Scientist: A tyrosine sits among acidic neighbours on a strand of our target, the FDX-ACB domain of the phenylalanine--tRNA ligase beta subunit from Shouchella clausii. The binder is an 84-residue miniprotein.

Target: PRYPAITRDMALVVSKETTAAELMAIIREAGGELLETVSIFDVYEGEHMESGKKSIAFSLTYRHAERTLTDEEASLAHEGIVAEVQKQTGAVLR

Starting binder: SWLSFIDQILDASSDIMKEEGYDDYRLGVDTDDGVIQVTFYEIDDDDPDELDEVAVFIAEYEEGADYAILYDEDGNEYVVELDN

Predicted complex (target, then binder):
Amino acid sequence: PRYPAITRDMALVVSKETTAAELMAIIREAGGELLETVSIFDVYEGEHMESGKKSIAFSLTYRHAERTLTDEEASLAHEGIVAEVQKQTGAVLR
Amino acid sequence: SWLSFIDQILDASSDIMKEEGYDDYRLGVDTDDGVIQVTFYEIDDDDPDELDEVAVFIAEYEEGADYAILYDEDGNEYVVELDN
Repeated sequence: PRYPAITRDMALVVSKETTAAELMAIIREAGGELLETVSIFDVYEGEHMESGKKSIAFSLTYRHAERTLTDEEASLAHEGIVAEVQKQTGAVLR
Repeated sequence: SWLSFIDQILDASSDIMKEEGYDDYRLGVDTDDGVIQVTFYEIDDDDPDELDEVAVFIAEYEEGADYAILYDEDGNEYVVELDN
């Protein structure tokens, strides 16, 4: 039996040279034990983007192995991941 | 690796769409248990909130494979060379 998950989205504007694999690796390492999955659900590189940039959106699923997560715990984990991604890649939240 | 696979499938499917003449599109990506589905949407010039699905590609990850098969809705198969 698994406890309920909490899902949070993170939408980023990054350099076109930054790969989804690089971003997902950073996210997974920063997410620790509570981060269960990272999925991409939106990518845009079209002409309406700032030159040299693209937009990538992730869905992050958080779960505790032994109890139900609180919104506060999920939010703190999420904020930590966002901060680390911004630090390592220069990504801007969309 | 699974992460590298995702990037390579995104690149391959986008290359196919560019060859088809699409140059301004949005991607929806769905992953489940080693399967990736990439959906391409055309942005409606008259209604930017309206997204029209124009293509769907599906690929299955196999660790260590040198090639993957990308399948579209019309039954076409595309061989994608993987950089392992």

Colleague: All the structures and outcomes here are computed, and none is measured.

Scientist: The first candidate is D72→S, on the binder's fourth strand. What does the aspartate touch?

Colleague: That is unclear, since the starting design has no reliable placement on the target. With serine the modelled interface improves, and this becomes the running best. S72 makes no consistent target contact, so the effect may be indirect.

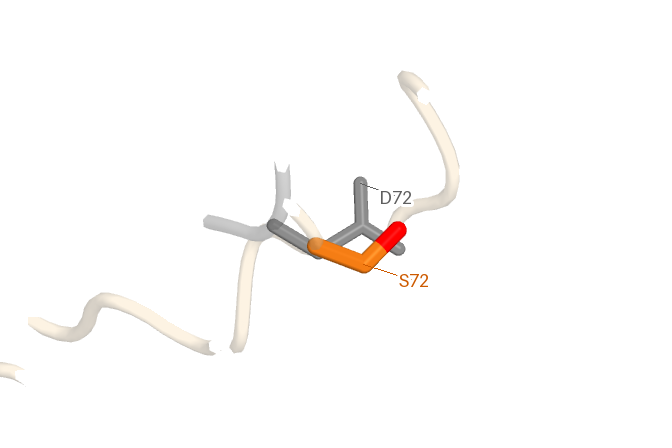
D72→S, with no target residue near enough to draw; close-ups show old side chains in gray, new ones in orange and target residues in blue. Dashes in these pictures mark polar contacts in a single prediction; the text goes by what most predictions agree on, which may be fewer bonds.

Scientist: What about Y25→I, on the binder's first strand, where the tyrosine grazes target Y44?

Colleague: Computed binding goes down sharply, and the binder can no longer be placed with confidence. So faint a contact doesn't explain the loss.

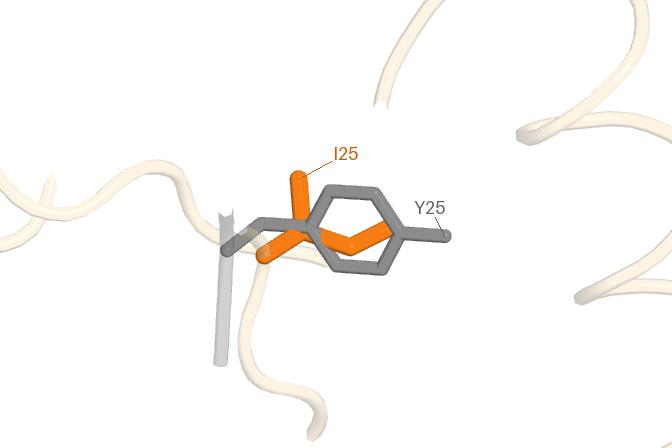
Y25→I, with no target residue close enough to draw.

Scientist: L10, in the binder's first helix, brushes target I40 and V43. What does L10→A do?

Colleague: It is predicted to destabilize the complex greatly, leaving no dependable pose. Alanine may be too short to cover those hydrophobic residues.

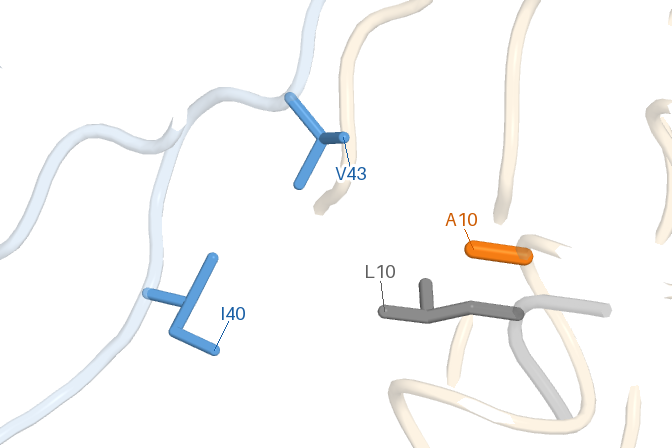
L10→A beside target I40 and V43.

Scientist: And L10→Y, replacing the same light contacts with a ring?

Colleague: The calculation strongly disfavors it, and the placement is uncertain. Extra bulk alone evidently doesn't help in this background.

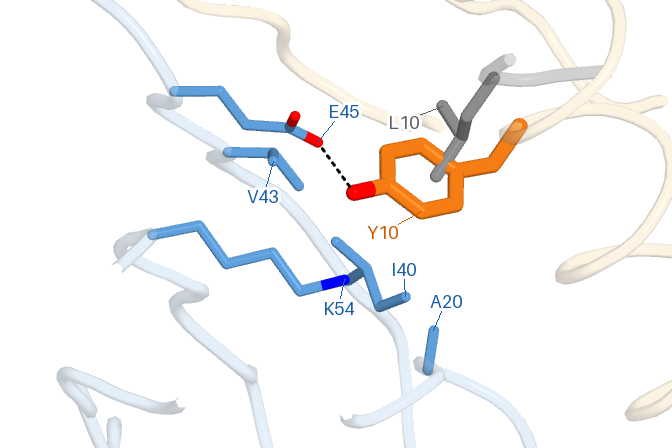
L10→Y with target A20, I40, V43, E45 and K54.

Scientist: Next is D24→E, on the first strand. The aspartate hydrogen-bonds to target Y44 and the backbone of E47, lying against E47 despite their like charges.

Colleague: That is expected to reduce affinity. Glutamate keeps the Y44 bond, adds one to target H48 and packs against Y44, G46 and H48. Elsewhere, binder D7 meets target A21, and binder Y25 bonds to target E45. But the E47 backbone bond disappears while the repulsion remains, so the shorter side chain may fit this loop better.

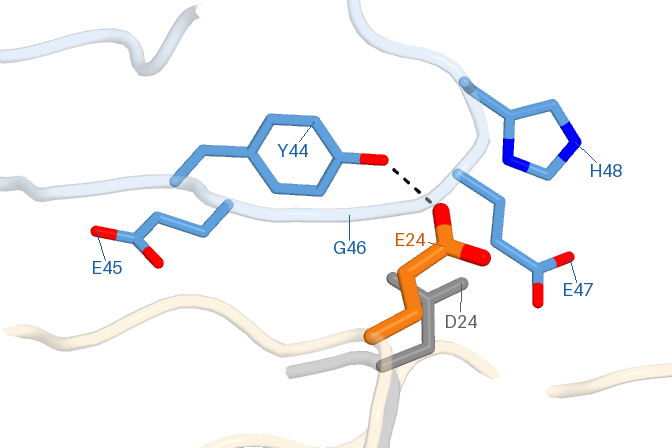
D24→E with target Y44 through H48.

Scientist: Binder G28, further along that strand, just reaches target F41. How does G28→A fare?

Colleague: The modelled interface deteriorates badly, with no trustworthy pose. Perhaps a methyl group crowds F41, or the strand needs glycine's flexibility.

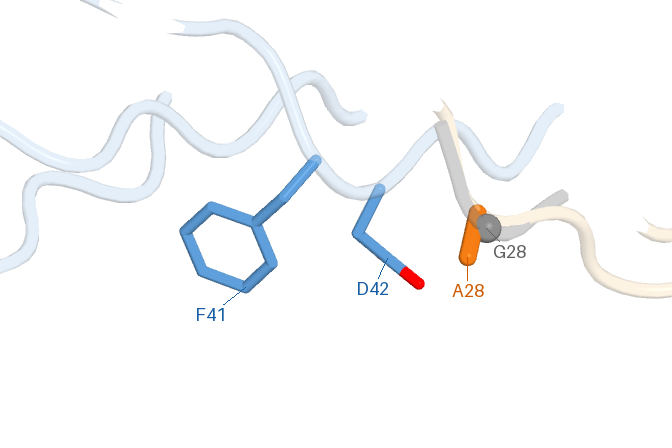
G28→A laid onto the earlier design's pose, with target F41 and D42.

Scientist: Now L3→M/I6→V/Y25→K/V29→Y. In the helix, L3 rests on target A21 and M24, and I6 skims I40. In the strand, Y25 grazes target Y44, while V29 packs against I40 and F41 and pairs with the F41 backbone.

Colleague: Computed binding goes down, and the pose is unresolved. Helix and strand change together, so no single mutation can be blamed.

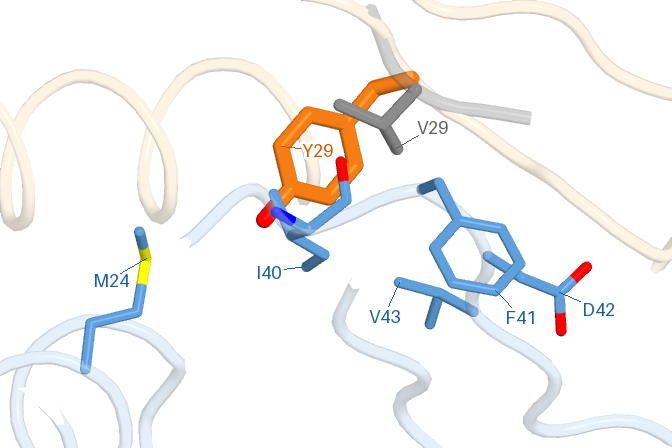
V29→Y laid onto the earlier design's pose, with target M24 and I40 through V43.

Scientist: Binder D7 lies against target T19 and A20 and hydrogen-bonds to the backbone of A20 and A21. What happens with D7→N?

Colleague: A large drop in affinity is expected, with no settled placement. Exposed backbone NH groups at the start of a helix suit a carboxylate, and neutral asparagine probably caps this target helix less well.

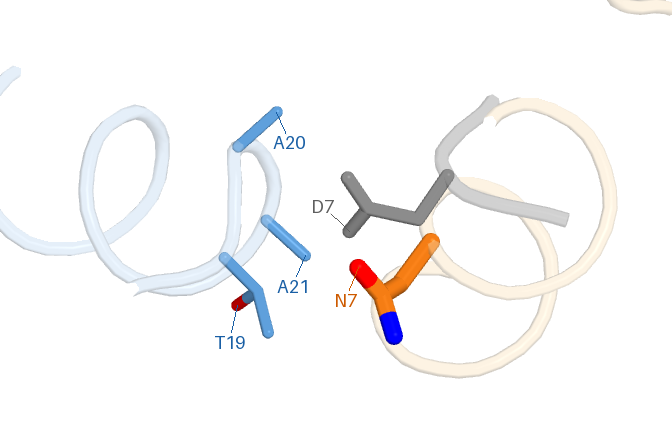
D7→N with target T19, A20 and A21.

Scientist: Consider I6→V/D7→Y/R26→M/L27→G. I6 skims target I40, and D7 bonds to that helix. Binder R26 lies across target D42 and Y44 and forms a salt bridge with D42, though near the like-charged R94. Binder L27 packs against target V43 and pairs with its backbone.

Colleague: This candidate is heavily disfavored by the calculation and cannot be placed reliably. Removing the carboxylate, the positive charge or the leucine's bulk could each contribute.

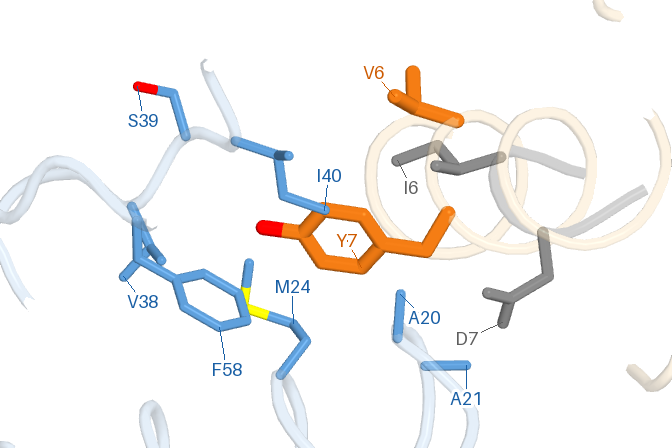
D7→Y and I6→V with target A20, A21, M24, V38, S39, I40 and F58.

Scientist: R26→K keeps the charge at the position touching target D42 and Y44. What follows?

Colleague: Computed binding falls steeply, and the pose becomes uncertain. Charge alone seems insufficient. Arginine's flat guanidinium group may bond to the carboxylate and lie against the ring in a way lysine cannot.

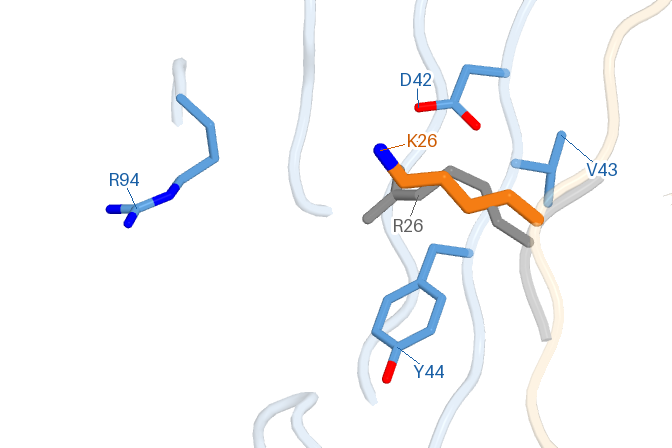
R26→K with target D42, V43, Y44 and R94.

Scientist: And I6→V by itself, where isoleucine only skims target I40?

Colleague: It is predicted to destabilize the complex severely, with no convincing pose. That light contact hardly explains it, though the lost carbon might support the binder's own packing.

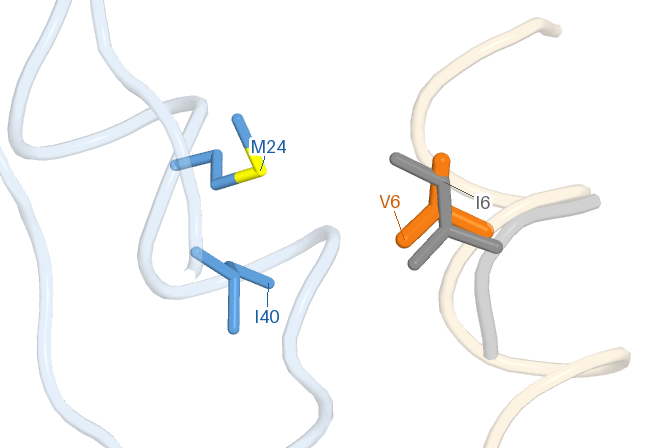
I6→V with target M24 and I40.

Scientist: What about L3→A, shortening the residue that rests on target A21 and M24?

Colleague: The modelled interface improves greatly, making this the running best, with S72 retained. A3 still sits against target A21, and binder I6 now reaches target M24. The smaller side chain probably lets the helices settle together.

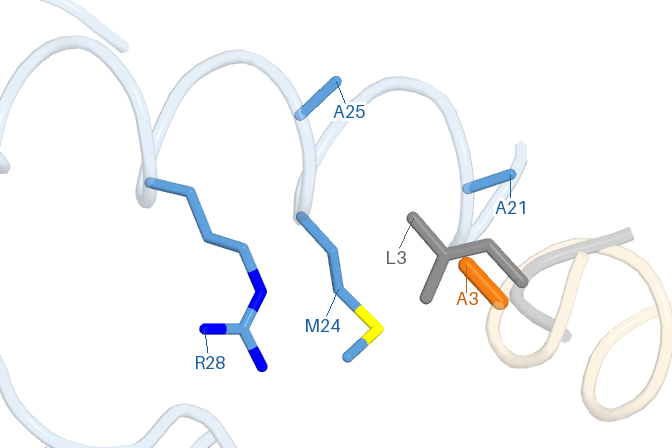
L3→A with target A21, M24, A25 and R28.

Scientist: On this background, what does Y25→I do? The tyrosine still just grazes target Y44.

Colleague: It is expected to reduce affinity. Isoleucine only brushes target Y44 and G46, and those contacts offer no clear explanation.

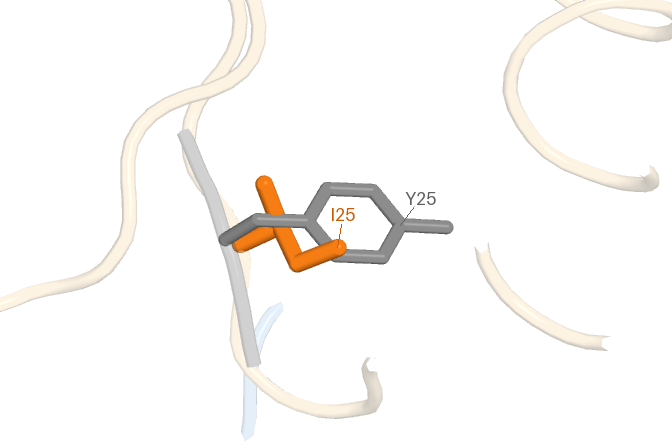
Y25→I, with no target residue within drawing range.

Scientist: Then A3→W/D23→H/L27→F/V29→Y. A3 touches target A21, and D23 has no lasting contact. L27 and V29 pair with the backbones of target V43 and F41, and together pack against I40, F41 and V43.

Colleague: The calculation strongly disfavors the set, and no reliable pose emerges. So many added rings may crowd the interface, but their effects can't be separated.

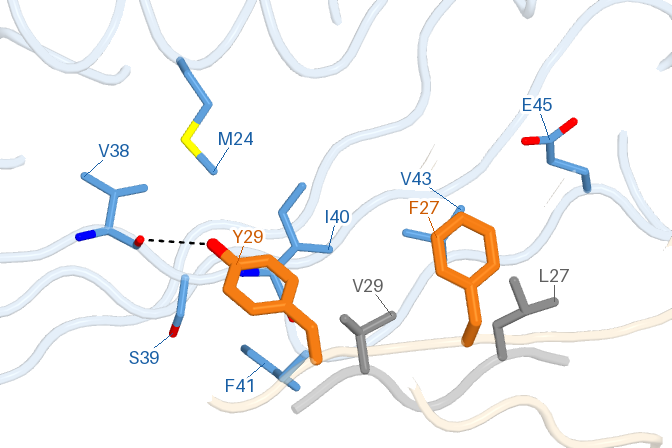
V29→Y and L27→F with target M24, V38 through F41, V43 and E45.

Scientist: How about L10→Y/Y25→I/V29→A/T31→Q? L10 brushes target I40 and V43, and Y25 grazes Y44. V29 packs against target I40 and F41 and pairs with F41, while T31, in a loop, skims S39.

Colleague: Computed binding goes up, and all four mutations enter the running best. Y10 lies against target V43, E45 and K54 and hydrogen-bonds to E45. I25 packs against E45 and pairs with its backbone, extending the strand pairing. A29 keeps its F41 contacts but leaves I40, and Q31 lightly touches target V38 and S39.

Elsewhere, binder S14 bonds to target E45, binder M17 packs against it, and binder D23 meets target E47. Binder D24 loses its packing and repulsion with E47, and binder I6 leaves target M24.

The gathering around E45 may explain the gain. Yet L10→Y and Y25→I were each disfavored alone in earlier backgrounds, so context seems to matter, and no one mutation earns the credit.

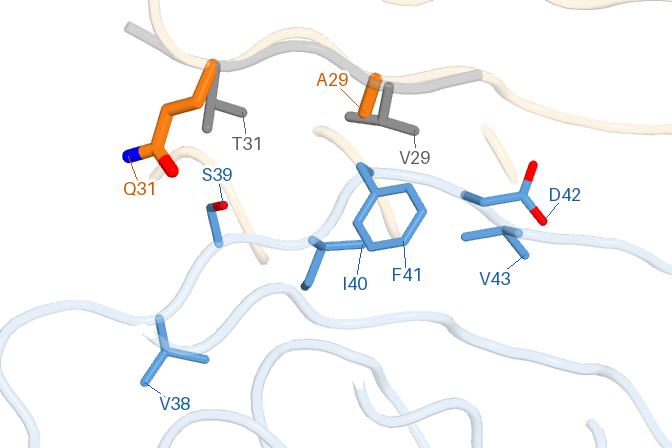
V29→A and T31→Q with target V38 through V43.

Scientist: With binder A3 against target A21, what does A3→L do now?

Colleague: The modelled interface deteriorates sharply, and the placement turns uncertain. This mirrors the earlier gain from alanine, suggesting that a small side chain fits best here.

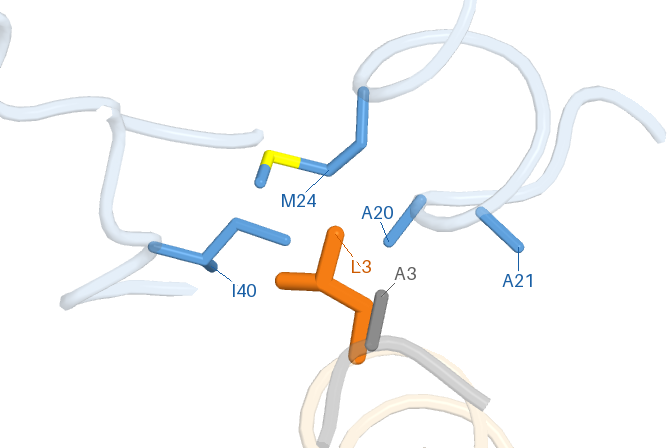
A3→L laid onto the earlier design's pose, with target A20, A21, M24 and I40.

Scientist: And S4→T, in the binder helix, where serine brushes target A21?

Colleague: Computed binding is essentially unchanged, so the running best keeps serine. Threonine brushes A21 just as lightly, and its extra methyl seems to add little.

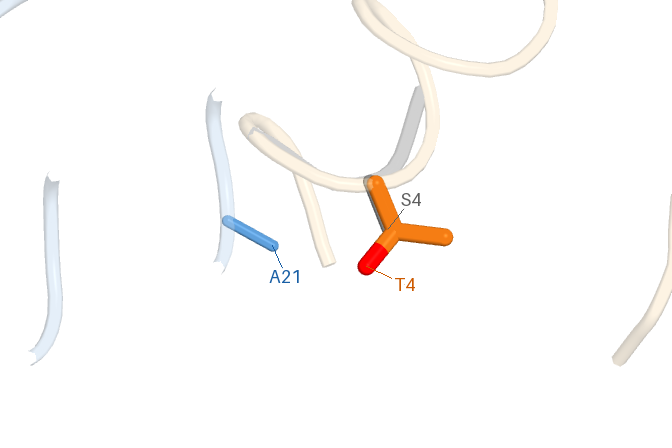
S4→T beside target A21.

Scientist: Which design comes out best overall?

Colleague: The one carrying L3→A/L10→Y/Y25→I/V29→A/T31→Q/D72→S. It is expected to enhance affinity greatly over the start, and its interface is confidently predicted.

Final binder: SWASFIDQIYDASSDIMKEEGYDDIRLGADQDDGVIQVTFYEIDDDDPDELDEVAVFIAEYEEGADYAILYSEDGNEYVVELDN

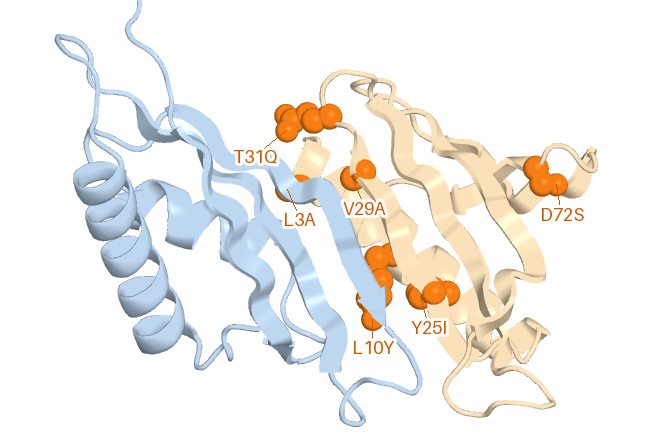
The final complex, with the target pale blue, the binder pale orange and side chains that differ from the start as orange spheres.

Scientist: So what does this target want from a binder?

Colleague: The predictions favor a strand that pairs with the backbones of target F41, V43 and E45, here through binder A29, L27 and I25. Along it, they favor arginine at 26 for target D42 and Y44, glycine at 28, and a short aspartate at 24 for target Y44 and the E47 backbone. Binder I43 and L51 add packing against target E47 and H48.

In the binder helix, they favor small alanine at 3 against target A21, isoleucine at 6 against I40, and aspartate at 7 for the A20 and A21 backbone. Y10, S14 and M17 surround target E45, though tyrosine at 10 and isoleucine at 25 are favored only within their combined set.

The calculations argue against bulk at binder position 3, alanine at 10 or 28, and even conservative swaps at 6, 7, 24 and 26, where exact shape and bonding geometry appear to matter.